Interviewer: The target is a MOSC domain-containing protein from Intrasporangiaceae: MNATVSSLYIYPDSDSPGQELDSVDVTPSGPEGNRSKKHAVHLVSVDDYVATHPKANIVLDMDASVLARLVGEVVRLGDCTLRVTQSPSQCAGVYAEVVTPGSIAVDDELQVATA

The starting nanobody is: DVQLVESGGGLVQPGGSLRLSCAASGFTFSKYNMSWFRQAPGKEREFIGAILGRSGRTYYAVSEKGRFTISRDNSKNTLYLQMNSLRPEDTAVYYCAAKKSLKYILDPRAYDYWGQGTLVTVSS

Backbone model:
């Protein structure tokens, strides 16, 4: 898998336009500085981000269909491992929970890992 | 000092082709998303297409219908627009623009830097 992180965002509150970051520390509850949410991390493809600008944390350089097929998988980005849990019903991308906290940076390569 | 300088505009007959260039300086070209817009007389500035800096993915306005190709050469800090099958309706000033963030890449109001434009006239 040669997909990479294109951009990183945190949303400190629900009305924030979002803060773009070059790197972020991901805690067990999600990216540091992000508002509290039921789903710790939201990932989206570049294509879907450009189309709808969902309030997602991690924008990935991959096809939206490929990202959607990762539901159920564990992925690594930088020092962080995420379990992709589900597709949202009302917006693009996928949700994930944090398996291993760690830092993620722009250009980090996504790797599918075994649990 | 950021500069974007478009070139390659001119008069062309319907059905003809033109290649526009945009020379960029003053920022890390490979990390910026680059776009082409155009503005016909009396019209608002119209998105033509974009090429992303990190991914190299391209996005085109639906209206161009495959006639235009955007490319970039990061070694030369240059953005290109190949225009084929030109029509009189393509007559406009063509602008290149640069934006670091992916947010609102289709919206001309969200762009950080603009060139001064190059005129393309499509006429017999």
């Amino acid at each position: 898998m040669n997909a990479t992180v294109s951009s990183l965002y945190i949303y400190p509150d629900s009305d924030s336009p979002g803060q773009e970051l070059d790197s972020v520390d991901v805690t067990p509850s999600g990216p540091e500085g992000n508002r509290s949410k039921k789903h710790a991390v939201h990932l989206v493809s570049v294509d879907d981000y450009v189309a709808t600008h969902p309030k997602a944390n991690i924008v990935l350089d991959m096809d939206a269909s490929v990202l959607a097929r990762l539901v159920g998988e564990v992925v690594r980005l930088g020092d962080c491992t995420l379990r992709v849990t589900q597709s949202p019903s009302q917006c693009a991308g996928v949700y994930a929970e944090v398996v291993t906290p760690g830092s993620i940076a722009v250009d980090d390569e996504l790797q599918v890992a075994t649990a | 000092d950021v500069q974007l300088v478009e070139s390659g505009g001119g008069l062309v007959q319907p059905g003809g082709s033109l290649r526009l260039s945009c020379a960029a300086s003053g920022f890390t070209f490979s990390k910026y998303n680059m776009s082409w817009f155009r503005q016909a007389p009396g019209k608002e500035r119209e998105f033509i297409g974009a090429i992303l800096g990190r991914s190299g993915r391209t996005y085109y306005a639906v209206s161009e219908k495959g006639r235009f190709t955007i490319s970039r050469d990061n070694s030369k800090n240059t953005l290109y627009l190949q225009m084929n099958s030109l029509r009189p309706e393509d007559t406009a000033v063509y602008y290149c623009a640069a934006k670091k963030s992916l947010k609102y890449i289709l919206d001309p109001r969200a762009y950080d830097y603009w060139g001064q434009g190059t005129l393309v006239t499509v006429s017999s």

Designer: All structures and effects on binding here come from computation, not from measurement.

Interviewer: Numbering each chain sequentially, the first change is I105L, in the binder's CDR3 loop. What does it do?

Designer: I105 rests against V50, on a helix of the target. Leucine is expected to help, so this design becomes the parent. L105 keeps the V50 contact, and the binder's R54 gains packing against target D107. Both side chains are hydrophobic and equal in size, so leucine's different branching may simply fit better.

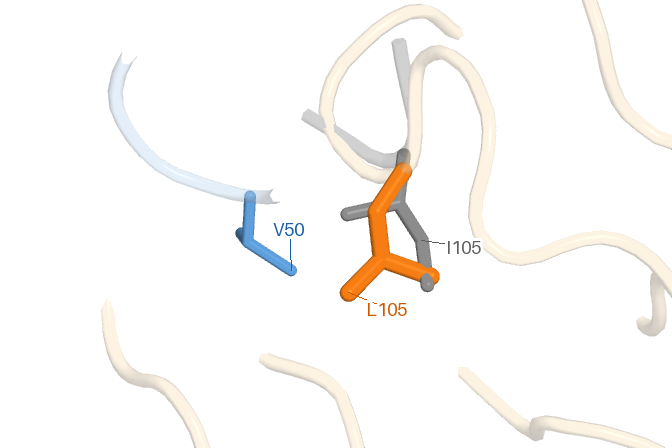
I105L beside target V50, with the old side chain in gray, the new one in orange and target residues in blue. Each close-up shows one of several predicted models, with close polar atoms joined by dashes; the description keeps to bonds found in a majority of the models.

Interviewer: What about L102T, in the same loop?

Designer: In the parent, L102 lies against V46 and Y49 of the target helix. The change is expected to hurt badly. No reliable bound arrangement emerges, so I can only infer that the shorter, more polar threonine covers this hydrophobic patch poorly.

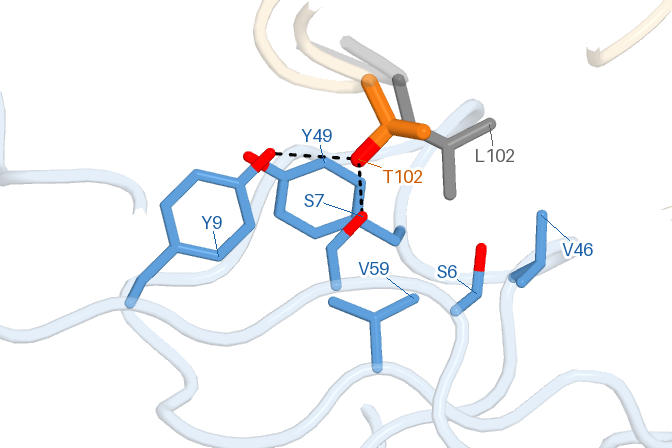
L102T with nearby target residues, including S7, V46 and Y49.

Interviewer: Over in CDR2, how does R54W fare?

Designer: R54 leans on target D107 and forms a salt bridge with it. Tryptophan is expected to hurt a great deal, and the binder can no longer be placed with confidence. The charge pair is removed, but the trouble could also be fitting a large, rigid ring where a flexible chain sits.

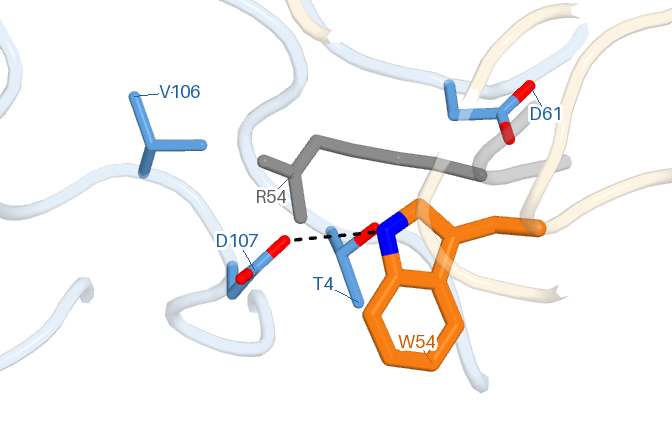
R54W among target T4, D61, V106 and D107.

Interviewer: And the same substitution a little further along, R57W?

Designer: The binder's R57 makes salt bridges with three target aspartates, D47, D61 and D63. This change is expected to hurt severely. Tryptophan's contacts are too uncertain to describe, but a neutral ring cannot balance that cluster of negative charge, which probably needs a positive partner.

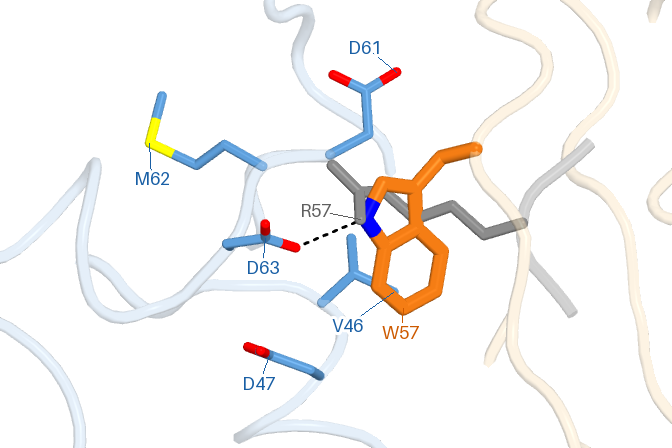
R57W with target V46, D47, D61, M62 and D63.

Interviewer: Back in CDR3, what happens with S101G?

Designer: S101 makes a hydrogen bond to E20, in a target loop. Glycine is expected to hurt greatly, leaving no dependable model of the complex. It has no hydroxyl to offer the glutamate and also makes the backbone more flexible, and either could contribute.

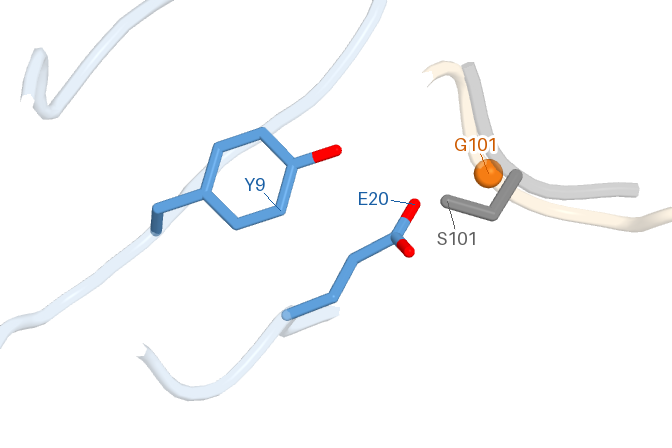
S101G near target Y9 and E20.

Interviewer: What does an aromatic ring do in L102Y?

Designer: This again replaces the leucine that meets target V46 and Y49, and it is expected to hurt heavily. Where the tyrosine would sit is unresolved. Taken with threonine, it suggests that this patch prefers a medium-sized, nonpolar side chain to a smaller polar one or a bulkier ring.

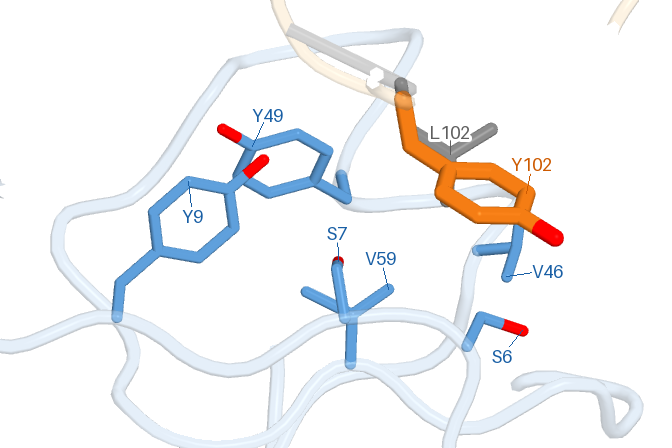
L102Y and surrounding target residues, including Y9, V46 and Y49.

Interviewer: How does R54Y compare with the parent?

Designer: The parent's arginine pairs with target D107. Tyrosine is expected to hurt by a wide margin, and it gives no trustworthy placement. Two aromatic residues now behave alike here, which points toward a problem of shape, although neither separates added bulk from lost charge.

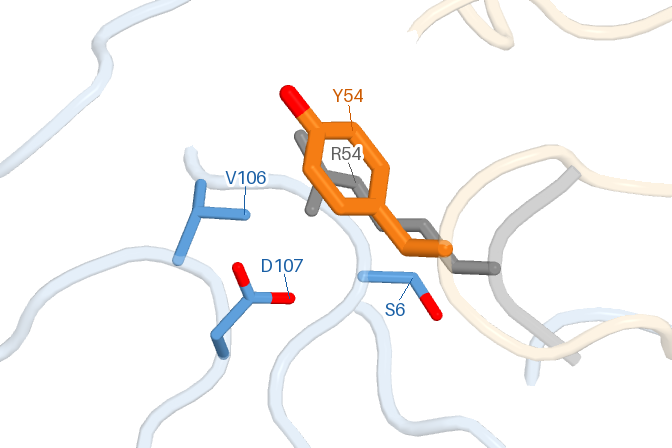
R54Y alongside target S6, V106 and D107.

Interviewer: And S101Y?

Designer: Here the serine that bonds to target E20 gives way to another residue with a hydroxyl. The swap is expected to hurt a lot, and the new contacts cannot be read with confidence. Tyrosine carries its hydroxyl much farther from the backbone, so it probably cannot reproduce serine's short reach.

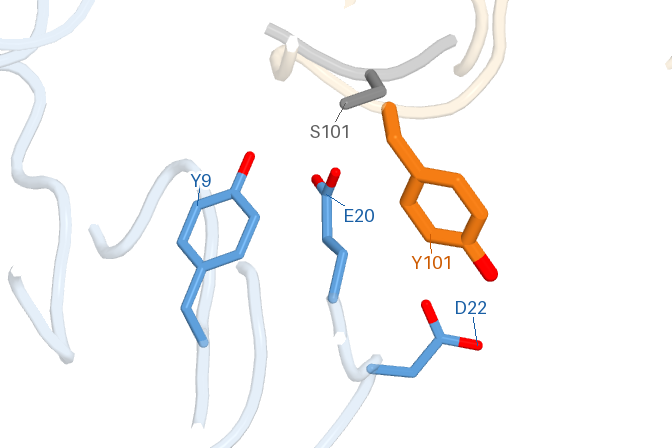
S101Y with target Y9, E20 and D22.

Interviewer: What comes of K103L, also in CDR3?

Designer: K103 forms a hydrogen bond with the backbone of target P17. Leucine is expected to hurt sharply, with the binder's position left uncertain. Lysine's long chain ends in an amine that can donate to a backbone carbonyl, and leucine's lack of such a group is a plausible cause.

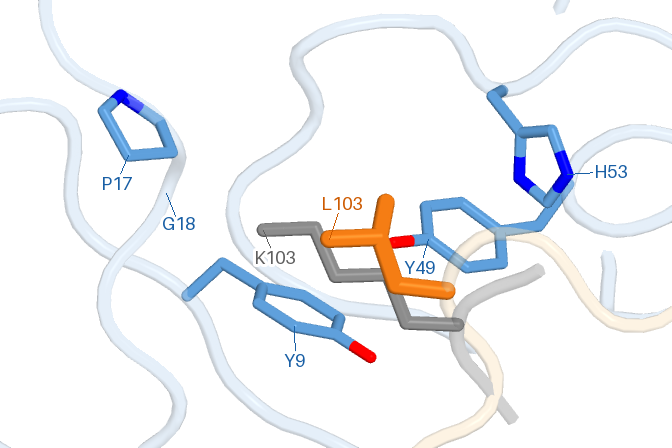
K103L amid target residues including Y9, P17 and H53.

Interviewer: How about L106F?

Designer: In the parent, which still carries only I105L, the binder's L106 has no consistent contact with the target. Phenylalanine is expected to help, and it is carried forward. F106 settles against target V50, probably because the larger ring reaches a hydrophobic surface that leucine meets only loosely.

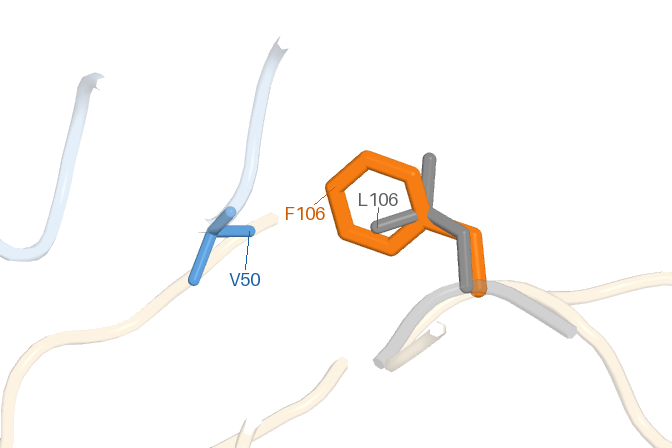
L106F next to target V50.

Interviewer: With I105L+L106F as the parent, what does R54S do?

Designer: R54 still has its salt bridge to target D107. Serine is expected to make little difference, and the parent keeps arginine. S54 only grazes target S6 and D61. The salt bridge therefore looks dispensable, at least in this parent, and bulk becomes the likelier explanation for the aromatic results.

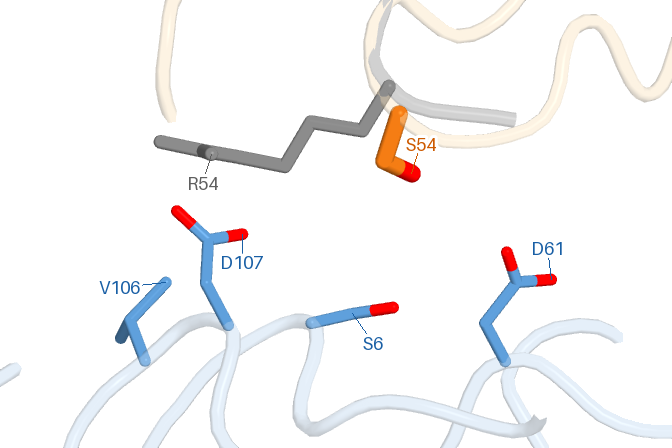
R54S with target S6, D61, V106 and D107.

Interviewer: What does S101Y do in this newer parent?

Designer: S101 has the same hydrogen bond to target E20 as before. Once more, tyrosine is expected to hurt badly. This time it can be placed: Y101 lies against E20 without the hydrogen bond, while the binder's L102 picks up target V50. The added packing apparently cannot replace a small, well-positioned donor.

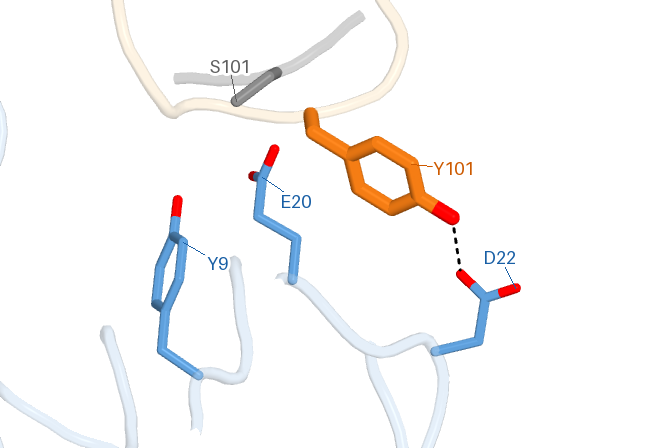
S101Y in relation to target Y9, E20 and D22.

Interviewer: And L105Y?

Designer: L105 sits against target V50. Putting tyrosine there is expected to hurt severely, and no convincing complex results. Since isoleucine and leucine both make this contact, the site seems suited to a compact aliphatic group, with tyrosine perhaps too long or too polar.

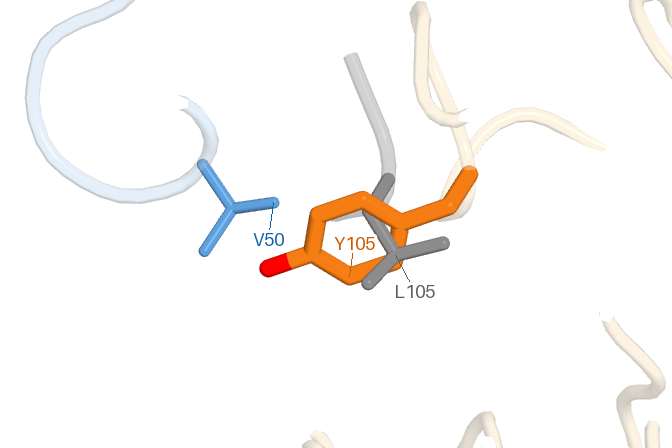
L105Y beside target V50.

Interviewer: How does L102T fare with F106 present?

Designer: L102 again starts against target V46 and Y49. Threonine is expected to hurt, though less drastically than in the earlier parent. T102 makes a hydrogen bond to S7, on a target strand, and the binder's K103 gains contact with target Y9. Those additions seem not to repay the loss of leucine's hydrophobic packing.

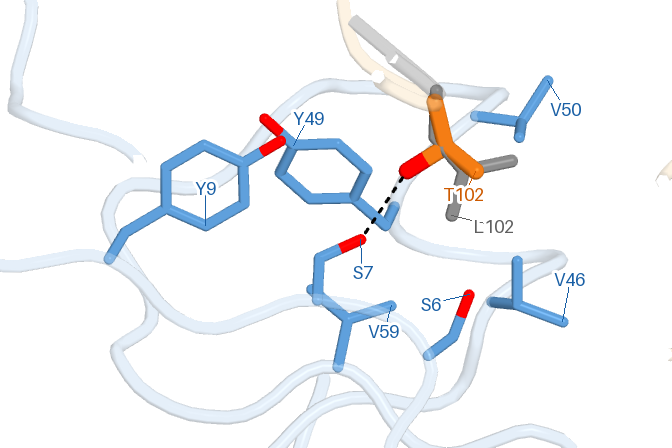
L102T with target residues including S7, Y9, V46 and Y49.

Interviewer: Returning to CDR2, what about S55G?

Designer: S55 only brushes target D61. Glycine is expected to help, so it joins the parent. G55 is just as marginal against D61, but its neighbor R54 gains packing on target V106. The contacts at position 55 do not explain the result, though glycine may let the loop bend more comfortably.

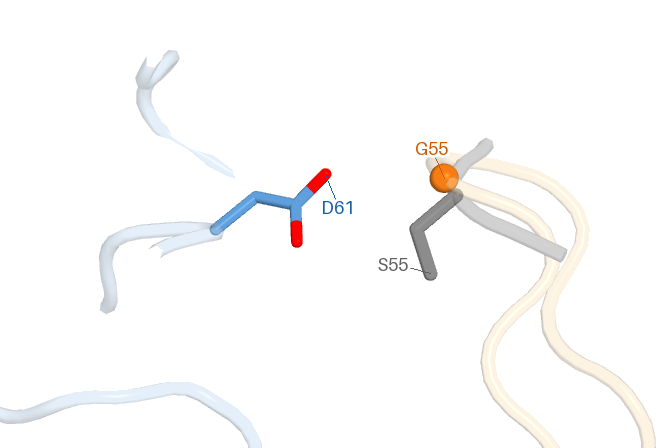
S55G near target D61.

Interviewer: What is the effect of Y59A on that parent?

Designer: The binder's Y59 lies across target D47 and V50 and makes a hydrogen bond to D47. Cutting it back to alanine is expected to hurt greatly. The bound arrangement becomes uncertain, presumably because a methyl group supplies neither the ring's surface nor its hydroxyl.

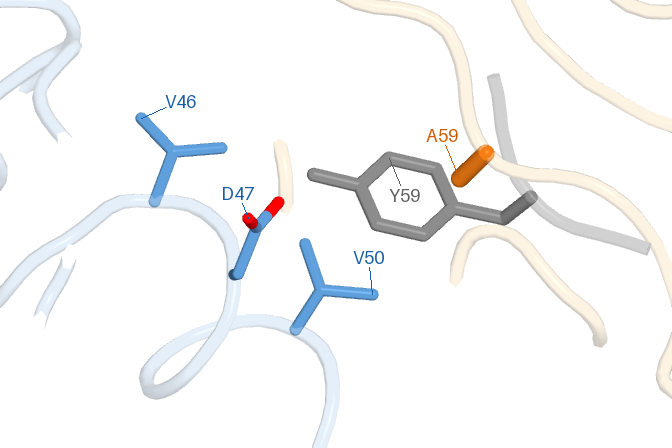
Y59A facing target V46, D47 and V50.

Interviewer: And Y59M?

Designer: This replaces the same tyrosine, with its hold on target D47 and V50. Methionine is expected to hurt, but less than alanine. M59 keeps the V50 contact and loses those with D47, while the binder's R57 stops packing against target V46. A hydrophobic chain seems to do only part of tyrosine's job.

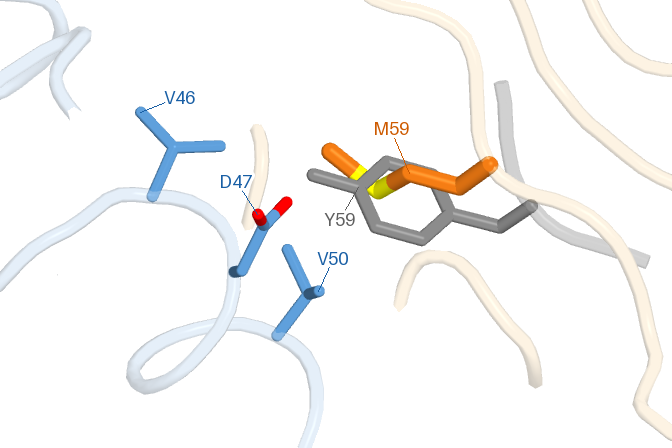
Y59M with target V46, D47 and V50.

Interviewer: Which design comes out best overall?

Designer: It is S55G+I105L+L106F. Together these changes are expected to help greatly relative to the start, and the interface is predicted with moderate confidence. The sequence is: DVQLVESGGGLVQPGGSLRLSCAASGFTFSKYNMSWFRQAPGKEREFIGAILGRGGRTYYAVSEKGRFTISRDNSKNTLYLQMNSLRPEDTAVYYCAAKKSLKYLFDPRAYDYWGQGTLVTVSS

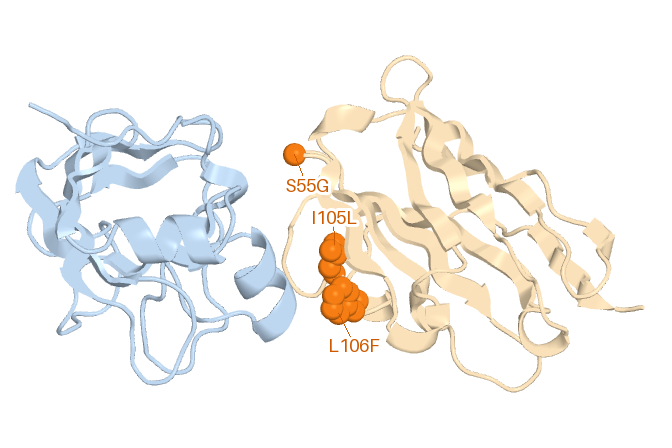
The whole final complex, with the target in pale blue, the binder in pale orange and the side chains that differ from the start as orange spheres.

Interviewer: So what does this target want from a binder?

Designer: The predictions favor hydrophobic cover for the target helix bearing V46, Y49 and V50, with leucine at binder positions 102 and 105 and phenylalanine at 106. Tyrosine is preferred at binder position 59, where it both packs on that helix and bonds to target D47.

Around that patch, they favor specific polar partners: the binder's R57 for target D47, D61 and D63, its small S101 for target E20, and its K103 for the backbone of target P17. The binder's Y104 also meets target H53, though no design tests it. In CDR2, glycine is favored over serine at 55, while 54 accepts arginine or serine.

The predictions argue against the aromatic replacements at binder positions 54, 57, 101, 102 and 105, against shrinking 59, 101 or 102, and against leucine at 103. Among these designs, added bulk is expected to help only at 106, where the parent lacks a steady contact.